# Mutating a minibinder against RsmD

A tryptophan in a loop, with charged side chains close by, marks the site considered here on RsmD, the 16S rRNA (guanine(966)-N(2))-methyltransferase from Pseudomonadota. All structures and binding effects below are predicted by computation, and none is measured.

Target sequence: MPRTAPPARRSLPNQVRIIGGLWKRTPLPVADRPGLRPTPDRVRETLFNWLGQDLTGWRCVDAFAGTGALGLEAASRGAADVLLVEAEGPLVDQLRAVAKKLDARNVRVQRGNALTVLSALPPGGVDLVFLDPPFDADLFDKALAAARPALSGEGFLYLEAPSEWDAPALAPHRLERVKYLKAGAVHGHLLRPVA

Starting minibinder, 87 residues: RLEELARSRSRELAELARRSGYSEGFSEDYVLRSIRRLARRGNEDILRARSLEEIYAALGRYYRERGSEYMMKILSLMRIREKFGRR

Co-folded model of the target and the binder:
Amino acid sequence: MPRTAPPARRSLPNQVRIIGGLWKRTPLPVADRPGLRPTPDRVRETLFNWLGQDLTGWRCVDAFAGTGALGLEAASRGAADVLLVEAEGPLVDQLRAVAKKLDARNVRVQRGNALTVLSALPPGGVDLVFLDPPFDADLFDKALAAARPALSGEGFLYLEAPSEWDAPALAPHRLERVKYLKAGAVHGHLLRPVA
Amino acid sequence: RLEELARSRSRELAELARRSGYSEGFSEDYVLRSIRRLARRGNEDILRARSLEEIYAALGRYYRERGSEYMMKILSLMRIREKFGRR
């Protein structure tokens, strides 16, 4: 059997780019760090097709910002305020450099622990939260619990996880899944608050 | 009352977009969520709206003030409908 299966897929620097909005096609630096895996373009495209093309007026938090691909996409589509939270100093520096280059007045970068920042958010004060914690960390339930009180009644929470979160798993958090995708090892969940 | 008005107007706007070829990425649910979000934030124009025309005007002022290119295209479609197809 020939080993002419898929040609080696080149791992290019700046494979991550903003897809739509004001900063369309802007490449984002991909840090060479163990365990850092940016959300694939096709997953981000699907997510923003679910959310809509225009996020004007939305208040957003990207709690595990990494490259900022999710939060910067929301900001590019007109979000009123996007908070990028990142614990690692070099990634914070990178996010601030990108925000400065874009003159992104709707973006704030905060170095900090995601759970601490999420827990301090005003109740009902956020319209969109991205939760993409490291897959090998035991953070998913904690992140959902920390984020849920801040979510406005018309808000969304996006959860990216290594396994599917279904209705029984989400019910304790008073969240319901309204969209779902699986792309390779990535499971994406668009969630809405339930009273 | 506002909820019923918002649902009716969202349906009409989504239908108009569909008939005019601008349905991709635009839906009744998208419009309804926008109206509800503005109402929750105390947007006075939305809260006082009692007709489709007033909803359109409220959305127009909100998005125009904020430079939404996407919604400005949608509002252009709405103006064409109101001008030539008062229905």

That tryptophan is the target's Trp58. The binder's second helix presents a row of arginines to it and to the target's acidic Asp127 and Glu154. Binder Tyr63 and Arg66 rest on target Thr56, while binder Tyr30, Ser68, Tyr70 and Met71 gather around target Asp54.

Every mutation is in the binder. Each variant is built from and compared with the current lead, the best design so far, which at first is the starting design.

## Arginine 36 to glutamate, arginine 37 to serine, arginine 66 to methionine

Predicted affinity falls sharply, and the starting design stays. Its Arg36 lies against target Glu154, Arg37 rests on target Trp58 and forms a salt bridge with Asp127, and Arg66 meets target Thr56. The variant has no reliable bound structure. Losing the salt bridge and putting an acid beside an acid are plausible causes, but the mutations cannot be judged separately.

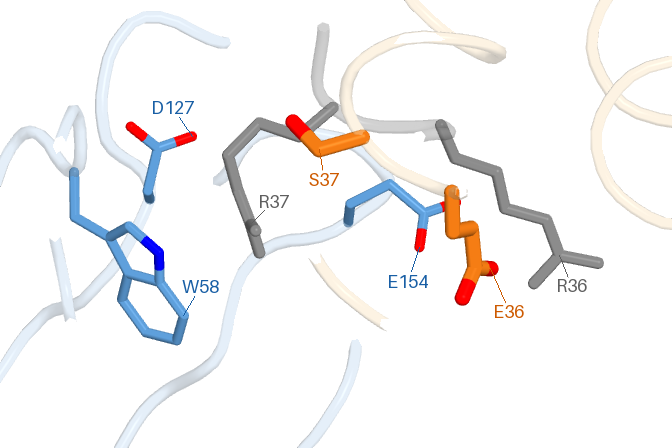
Arginine 37 to serine and arginine 36 to glutamate, overlaid on the earlier pose, with old side chains gray, new ones orange, and target Trp58, Asp127 and Glu154 blue. These views use one predicted model apiece and draw its polar contacts as dashes; only those that persist from model to model count as bonds in the text.

## Arginine 41 to histidine, tyrosine 62 to phenylalanine

This pair scores below the current lead and is dropped. Arg41 pairs with target Asp127 and hydrogen bonds to the backbone of target Gly57, whereas Tyr62 only grazes target Thr56 and Gly57. The new contacts are uncertain, but histidine, shorter and usually neutral, would probably struggle to replace arginine's bonds.

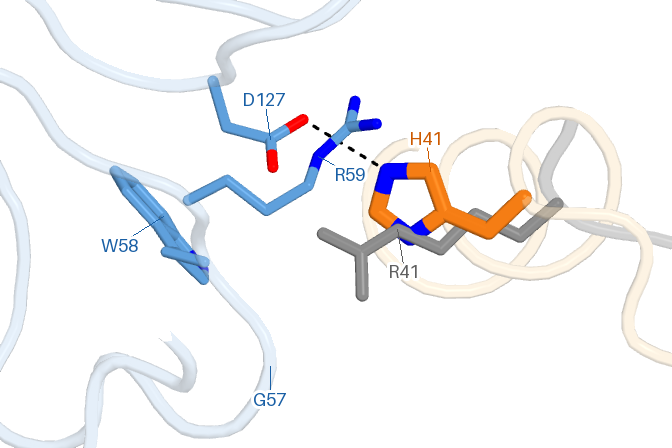
Arginine 41 to histidine, with target Gly57, Trp58, Arg59 and Asp127.

## Methionine 71 to alanine

This mutation is predicted to weaken binding greatly, so methionine stays. Met71 lies against target Asp54, and with alanine the binder cannot be placed with confidence. A lone methyl group likely leaves empty space that the long, flexible methionine fills.

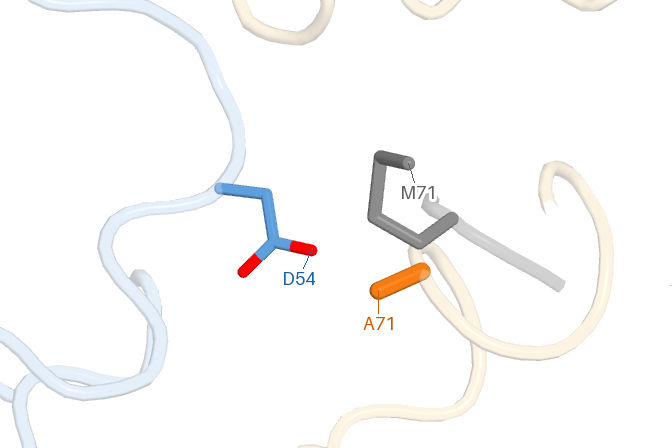
Methionine 71 to alanine, beside target Asp54.

## Tyrosine 22 to glutamate, arginine 37 to isoleucine, tyrosine 70 to glutamate

The modelled interface deteriorates severely, and the current lead stands. Tyr22 has no lasting target contact, but Arg37 engages target Trp58 and Asp127, and Tyr70 covers target Gln53 and Asp54. No dependable pose emerges. Isoleucine cannot form a salt bridge, and Glu70 may repel target Asp54, so either could contribute.

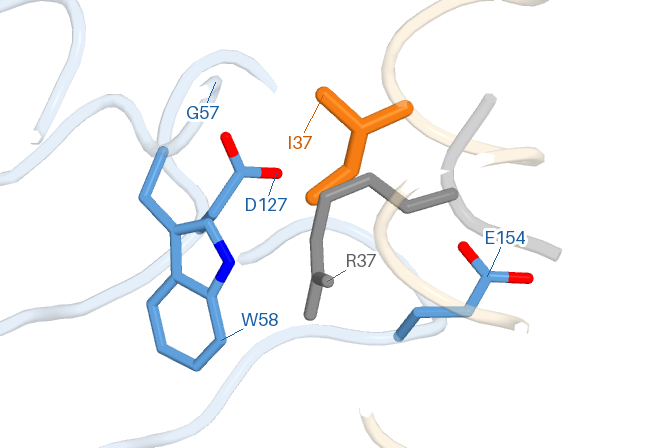
Arginine 37 to isoleucine, with target Gly57, Trp58, Asp127 and Glu154.

## Serine 34 to glutamine, tyrosine 62 to phenylalanine, methionine 78 to proline

Predicted affinity rises, and this variant becomes the current lead. Where Ser34 makes no steady contact, the longer Gln34 hydrogen bonds to target Trp58 and the Thr56 backbone. Phe62 settles onto target Thr56, which tyrosine only brushes, while position 78 remains outside the interface.

Elsewhere, binder Gly25 gains a backbone-to-backbone hydrogen bond with target Gln53, binder Arg33 a salt bridge with target Glu154, and binder Arg41 packing against target Arg59. Glutamine's reach and phenylalanine's fit may both help, though neither is tested alone.

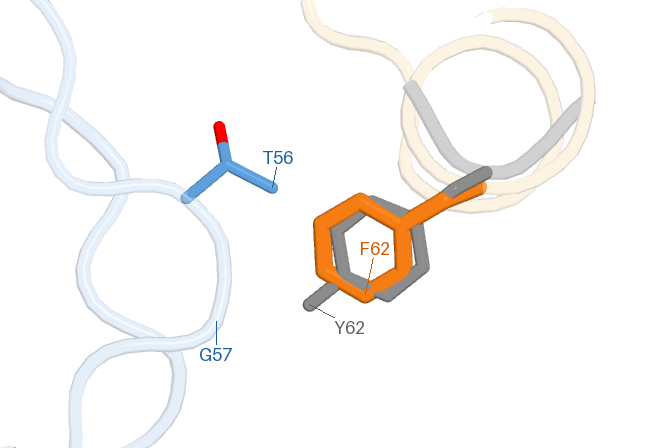
Tyrosine 62 to phenylalanine, beside target Thr56 and Gly57.

## Glycine 60 to arginine

Arginine here is predicted to strengthen binding and is carried forward. Neither residue touches the target consistently, so contacts do not explain the gain. Replacing flexible glycine may steady the binder's fourth helix.

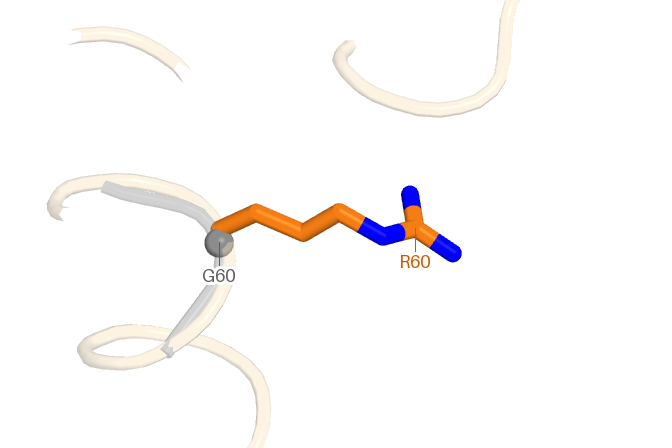
Glycine 60 to arginine, with no target residue near enough to draw.

## Glutamate 24 to aspartate

Predicted affinity is essentially unchanged, and the current lead keeps glutamate. Glu24 skims target Asn49 and Gln53, while the shorter Asp24 skims only Gln53. Binder Arg33 also loses its packing against target Arg192, at no evident net cost.

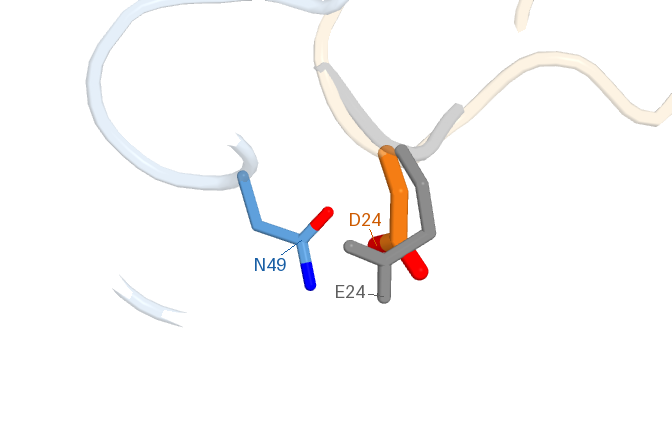
Glutamate 24 to aspartate, near target Asn49.

## Glutamate 24 to aspartate, tyrosine 70 to arginine, leucine 77 to serine

The variant scores far below the current lead and is discarded. Its position on the target is unresolved. Since Asp24 alone is neutral, suspicion falls on losing the Tyr70 ring over target Gln53 and Asp54, or on losing Leu77, which has no regular target contact but might support the fold.

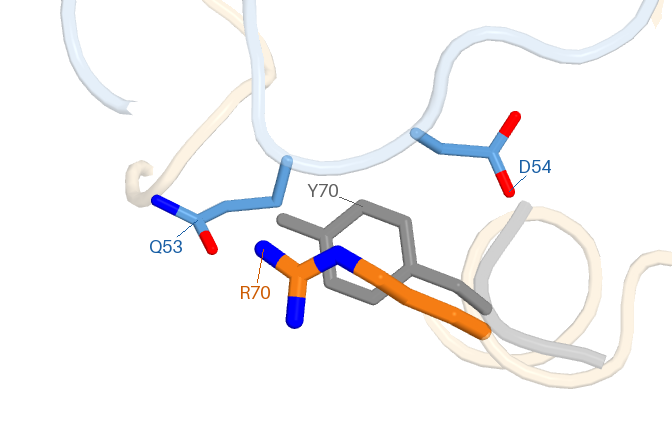
Tyrosine 70 to arginine, with target Gln53 and Asp54.

## Glutamate 24 to aspartate, serine 27 to threonine, valine 31 to isoleucine

Predicted affinity increases, and all three mutations enter the current lead. The contacts offer no explanation: position 24 still just brushes target Asn49 and Gln53, and positions 27 and 31 have no steady target partner before or after. The slightly larger Thr27 and Ile31 may improve packing within the binder.

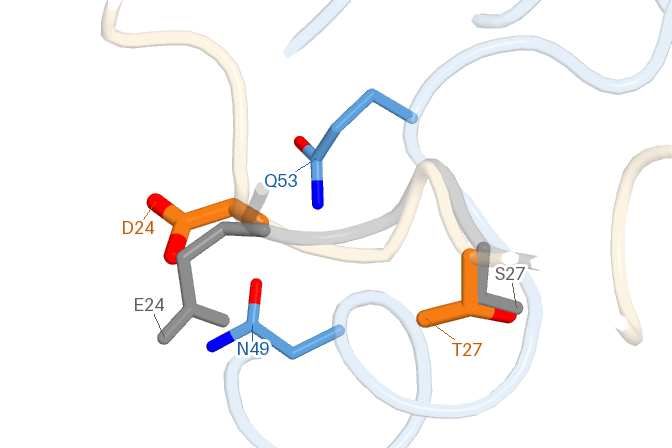
Glutamate 24 to aspartate and serine 27 to threonine, with target Asn49 and Gln53.

## Glycine 25 to serine, tyrosine 30 to lysine, tyrosine 70 to histidine

Together these are predicted to weaken binding substantially, and none is kept. In the current lead, Gly25 lightly touches target Asn49 and Gly52, Tyr30 rests on target Gly52 and hydrogen bonds to the Asp54 backbone, and Tyr70 covers target Gln53 and Asp54. The variant yields no trustworthy pose, perhaps because every mutation disturbs contact with the same stretch of target.

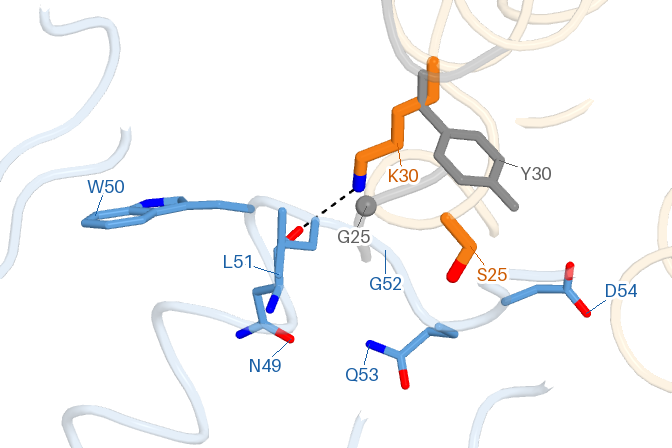
Tyrosine 30 to lysine and glycine 25 to serine, along target Asn49 through Asp54.

## Arginine 40 to tyrosine, tyrosine 70 to asparagine

Predicted affinity decreases steeply, leaving the current lead in place. Tyrosine cannot preserve Arg40's salt bridge with target Glu154, and asparagine offers less surface than Tyr70 to target Gln53 and Asp54. With the bound arrangement uncertain, either loss could be responsible.

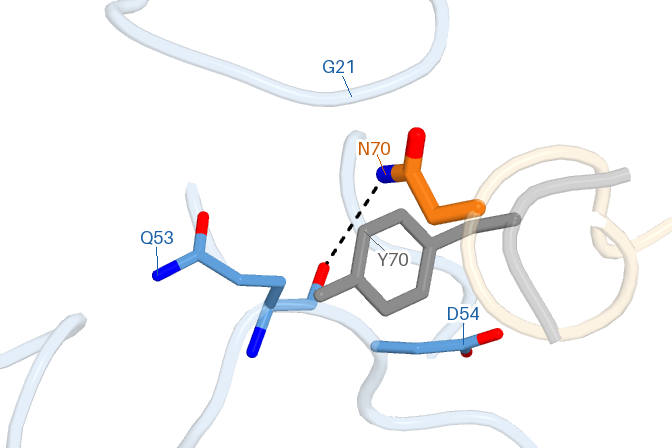
Tyrosine 70 to asparagine, with target Gly21, Gln53 and Asp54.

## Arginine 9 to leucine, arginine 86 to glutamate

This variant scores above the current lead and replaces it. Neither position 9, in the first helix, nor position 86, near the chain's end, holds a target contact before or after. Reduced positive charge on this arginine-rich binder might help, but the contacts reveal no cause.

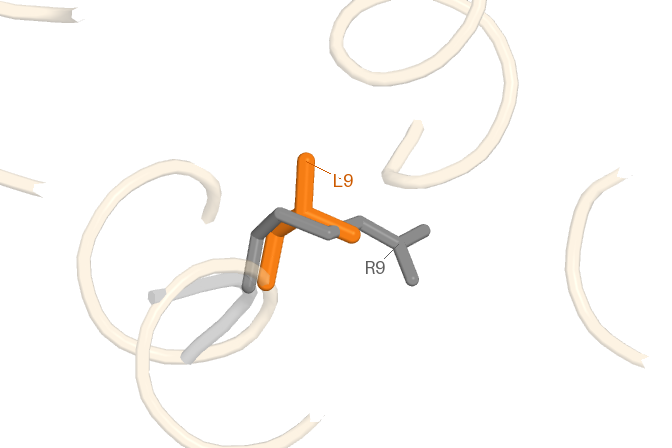
Arginine 9 to leucine, with no target residue in drawing range.

## Arginine 41 to proline

With proline, the modelled interface deteriorates, so arginine is retained. Pro41 gives up the salt bridge to target Asp127, the hydrogen bond to the Gly57 backbone and the packing on Arg59. Binder Arg40 now sits near the like charge of target Arg59. Arg41's bonds apparently outweigh its own closeness to that charge, although proline may also distort the helix.

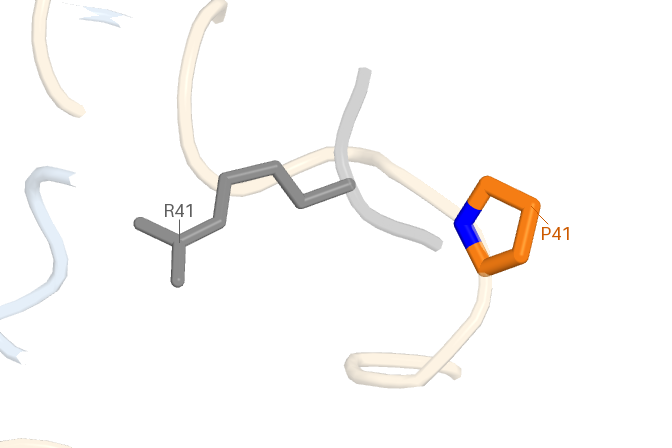
Arginine 41 to proline, with the old binder overlaid on the new pose and no target residue close enough to draw.

## Aspartate 24 to glutamate, tyrosine 70 to histidine

The variant scores about level with the current lead and is not adopted. Either acid at position 24 grazes target Gln53, and His70 lies on target Gln53 and Asp54 as tyrosine does. A flat ring may therefore be enough here. This suggests that the earlier loss involving His70 owes more to Ser25 or Lys30 in the binder.

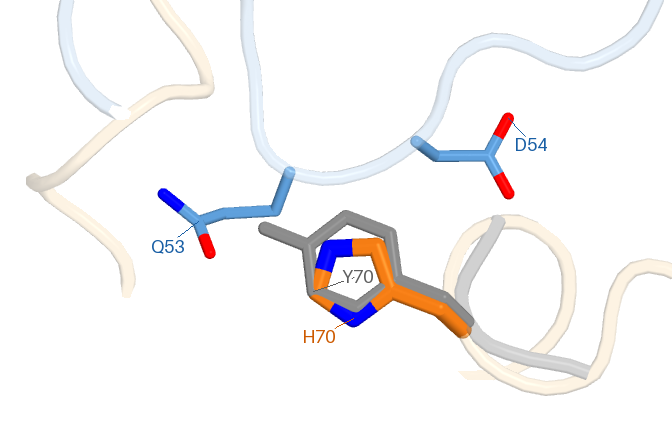
Tyrosine 70 to histidine, with target Gln53 and Asp54.

## Phenylalanine 62 to asparagine

Predicted affinity falls a long way, and phenylalanine stays. Asn62 loses the ring's contact with target Thr56. Binder Gln34 also loses its hydrogen bond to that residue's backbone, and binder Arg33 its packing on target Arg192. The nonpolar ring probably both covers the threonine and helps keep other contacts aligned.

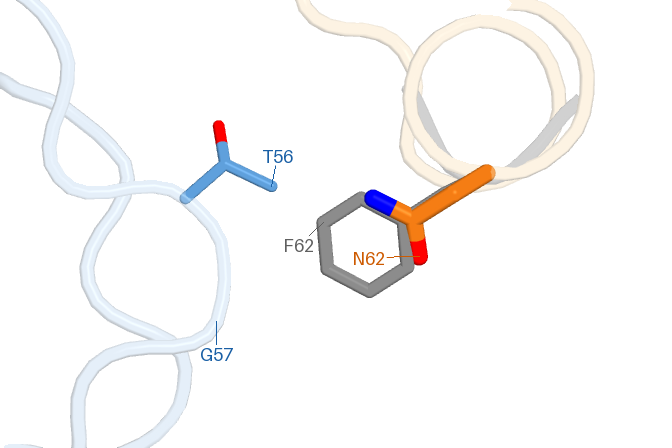
Phenylalanine 62 to asparagine, with target Thr56 and Gly57.

## Glycine 25 to tyrosine, arginine 37 to glutamate, arginine 66 to leucine

A large decrease in predicted affinity rules this variant out. Its placement is unreliable, so the reasons are inferred. Arg37 contacts the target's Trp58, Asp127 and Glu154 backbone, and glutamate would bring negative charge into that acidic area. Tyr25 may also crowd target Asn49 and Gly52, and Leu66 may fit target Thr56 less well than arginine.

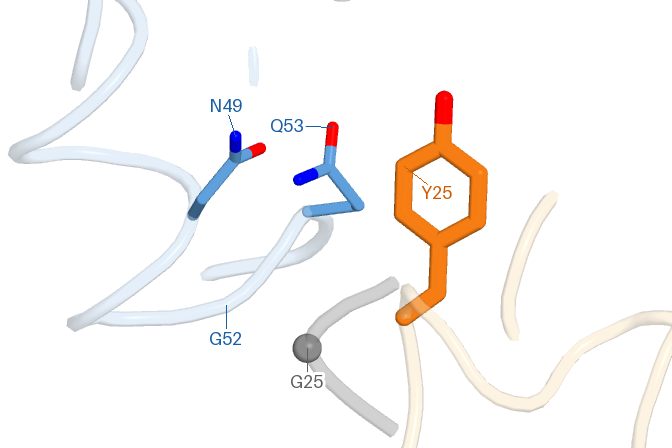
Glycine 25 to tyrosine, overlaid on the earlier pose, with target Asn49, Gly52 and Gln53.

## Tyrosine 30 to phenylalanine, serine 68 to tyrosine

These mutations are predicted to weaken binding severely and are not kept. Tyr30 hydrogen bonds to the backbone of target Asp54, and Ser68 also bonds to that aspartate. No convincing complex is obtained for the variant. Phenylalanine lacks the hydroxyl for its bond, and tyrosine may be too bulky for serine's place, but their effects cannot be separated.

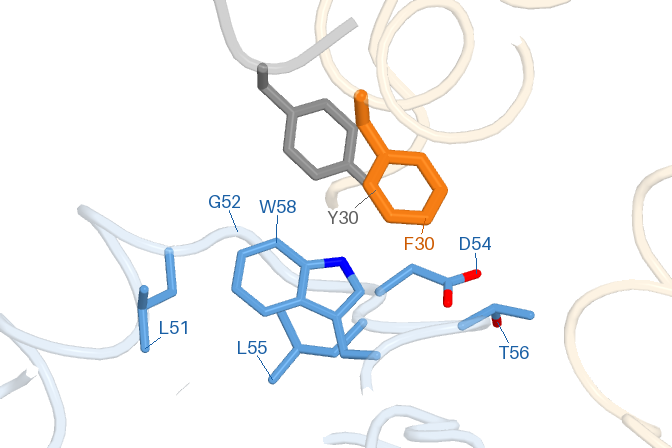
Tyrosine 30 to phenylalanine, with target residues including Gly52, Asp54, Thr56 and Trp58.

## The final design and what the target wants

The best design is the one that adds arginine 9 to leucine and arginine 86 to glutamate. It also carries Asp24, Thr27, Ile31, Gln34, Arg60, Phe62 and Pro78. Its predicted affinity is far above that of the start, and its interface is modelled with confidence.

Final sequence: RLEELARSLSRELAELARRSGYSDGFTEDYILRQIRRLARRGNEDILRARSLEEIYAALRRFYRERGSEYMMKILSLPRIREKFGER

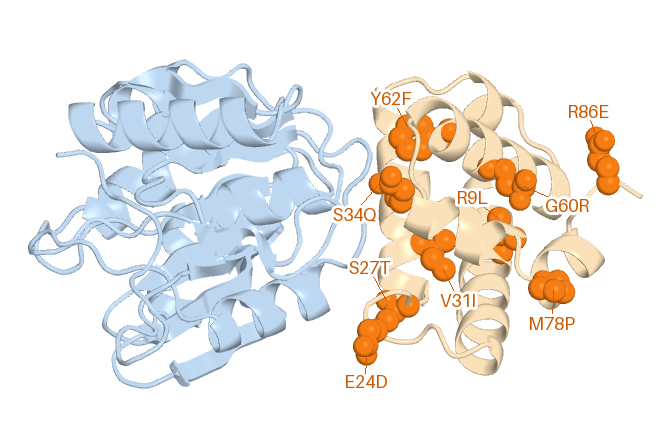
The final complex, with the target pale blue, the binder pale orange and side chains that differ from the start as orange spheres.

The predictions favor long, positive side chains on the binder's second helix: Arg37 and Arg41 for target Asp127, and Arg33 and Arg36 beside target Glu154. Binder Arg37 also lies on target Trp58, to which binder Gln34 extends a hydrogen bond.

Along the target loop, they favor close packing and well-placed hydroxyls. Target Thr56 suits a nonpolar ring at binder position 62, alongside Tyr63 and Arg66. Target Asp54 is met by the binder's Tyr30 and Ser68 hydroxyls, the long Met71, and a ring at position 70, either tyrosine or histidine.

The clearest things to avoid are alanine at binder position 71, asparagine at 62 and proline at 41, each tested alone. Replacing binder Arg37 or Tyr30 is also disfavored, though only in combination with other mutations. Positions outside the interface deserve attention too, since several predicted gains arise there.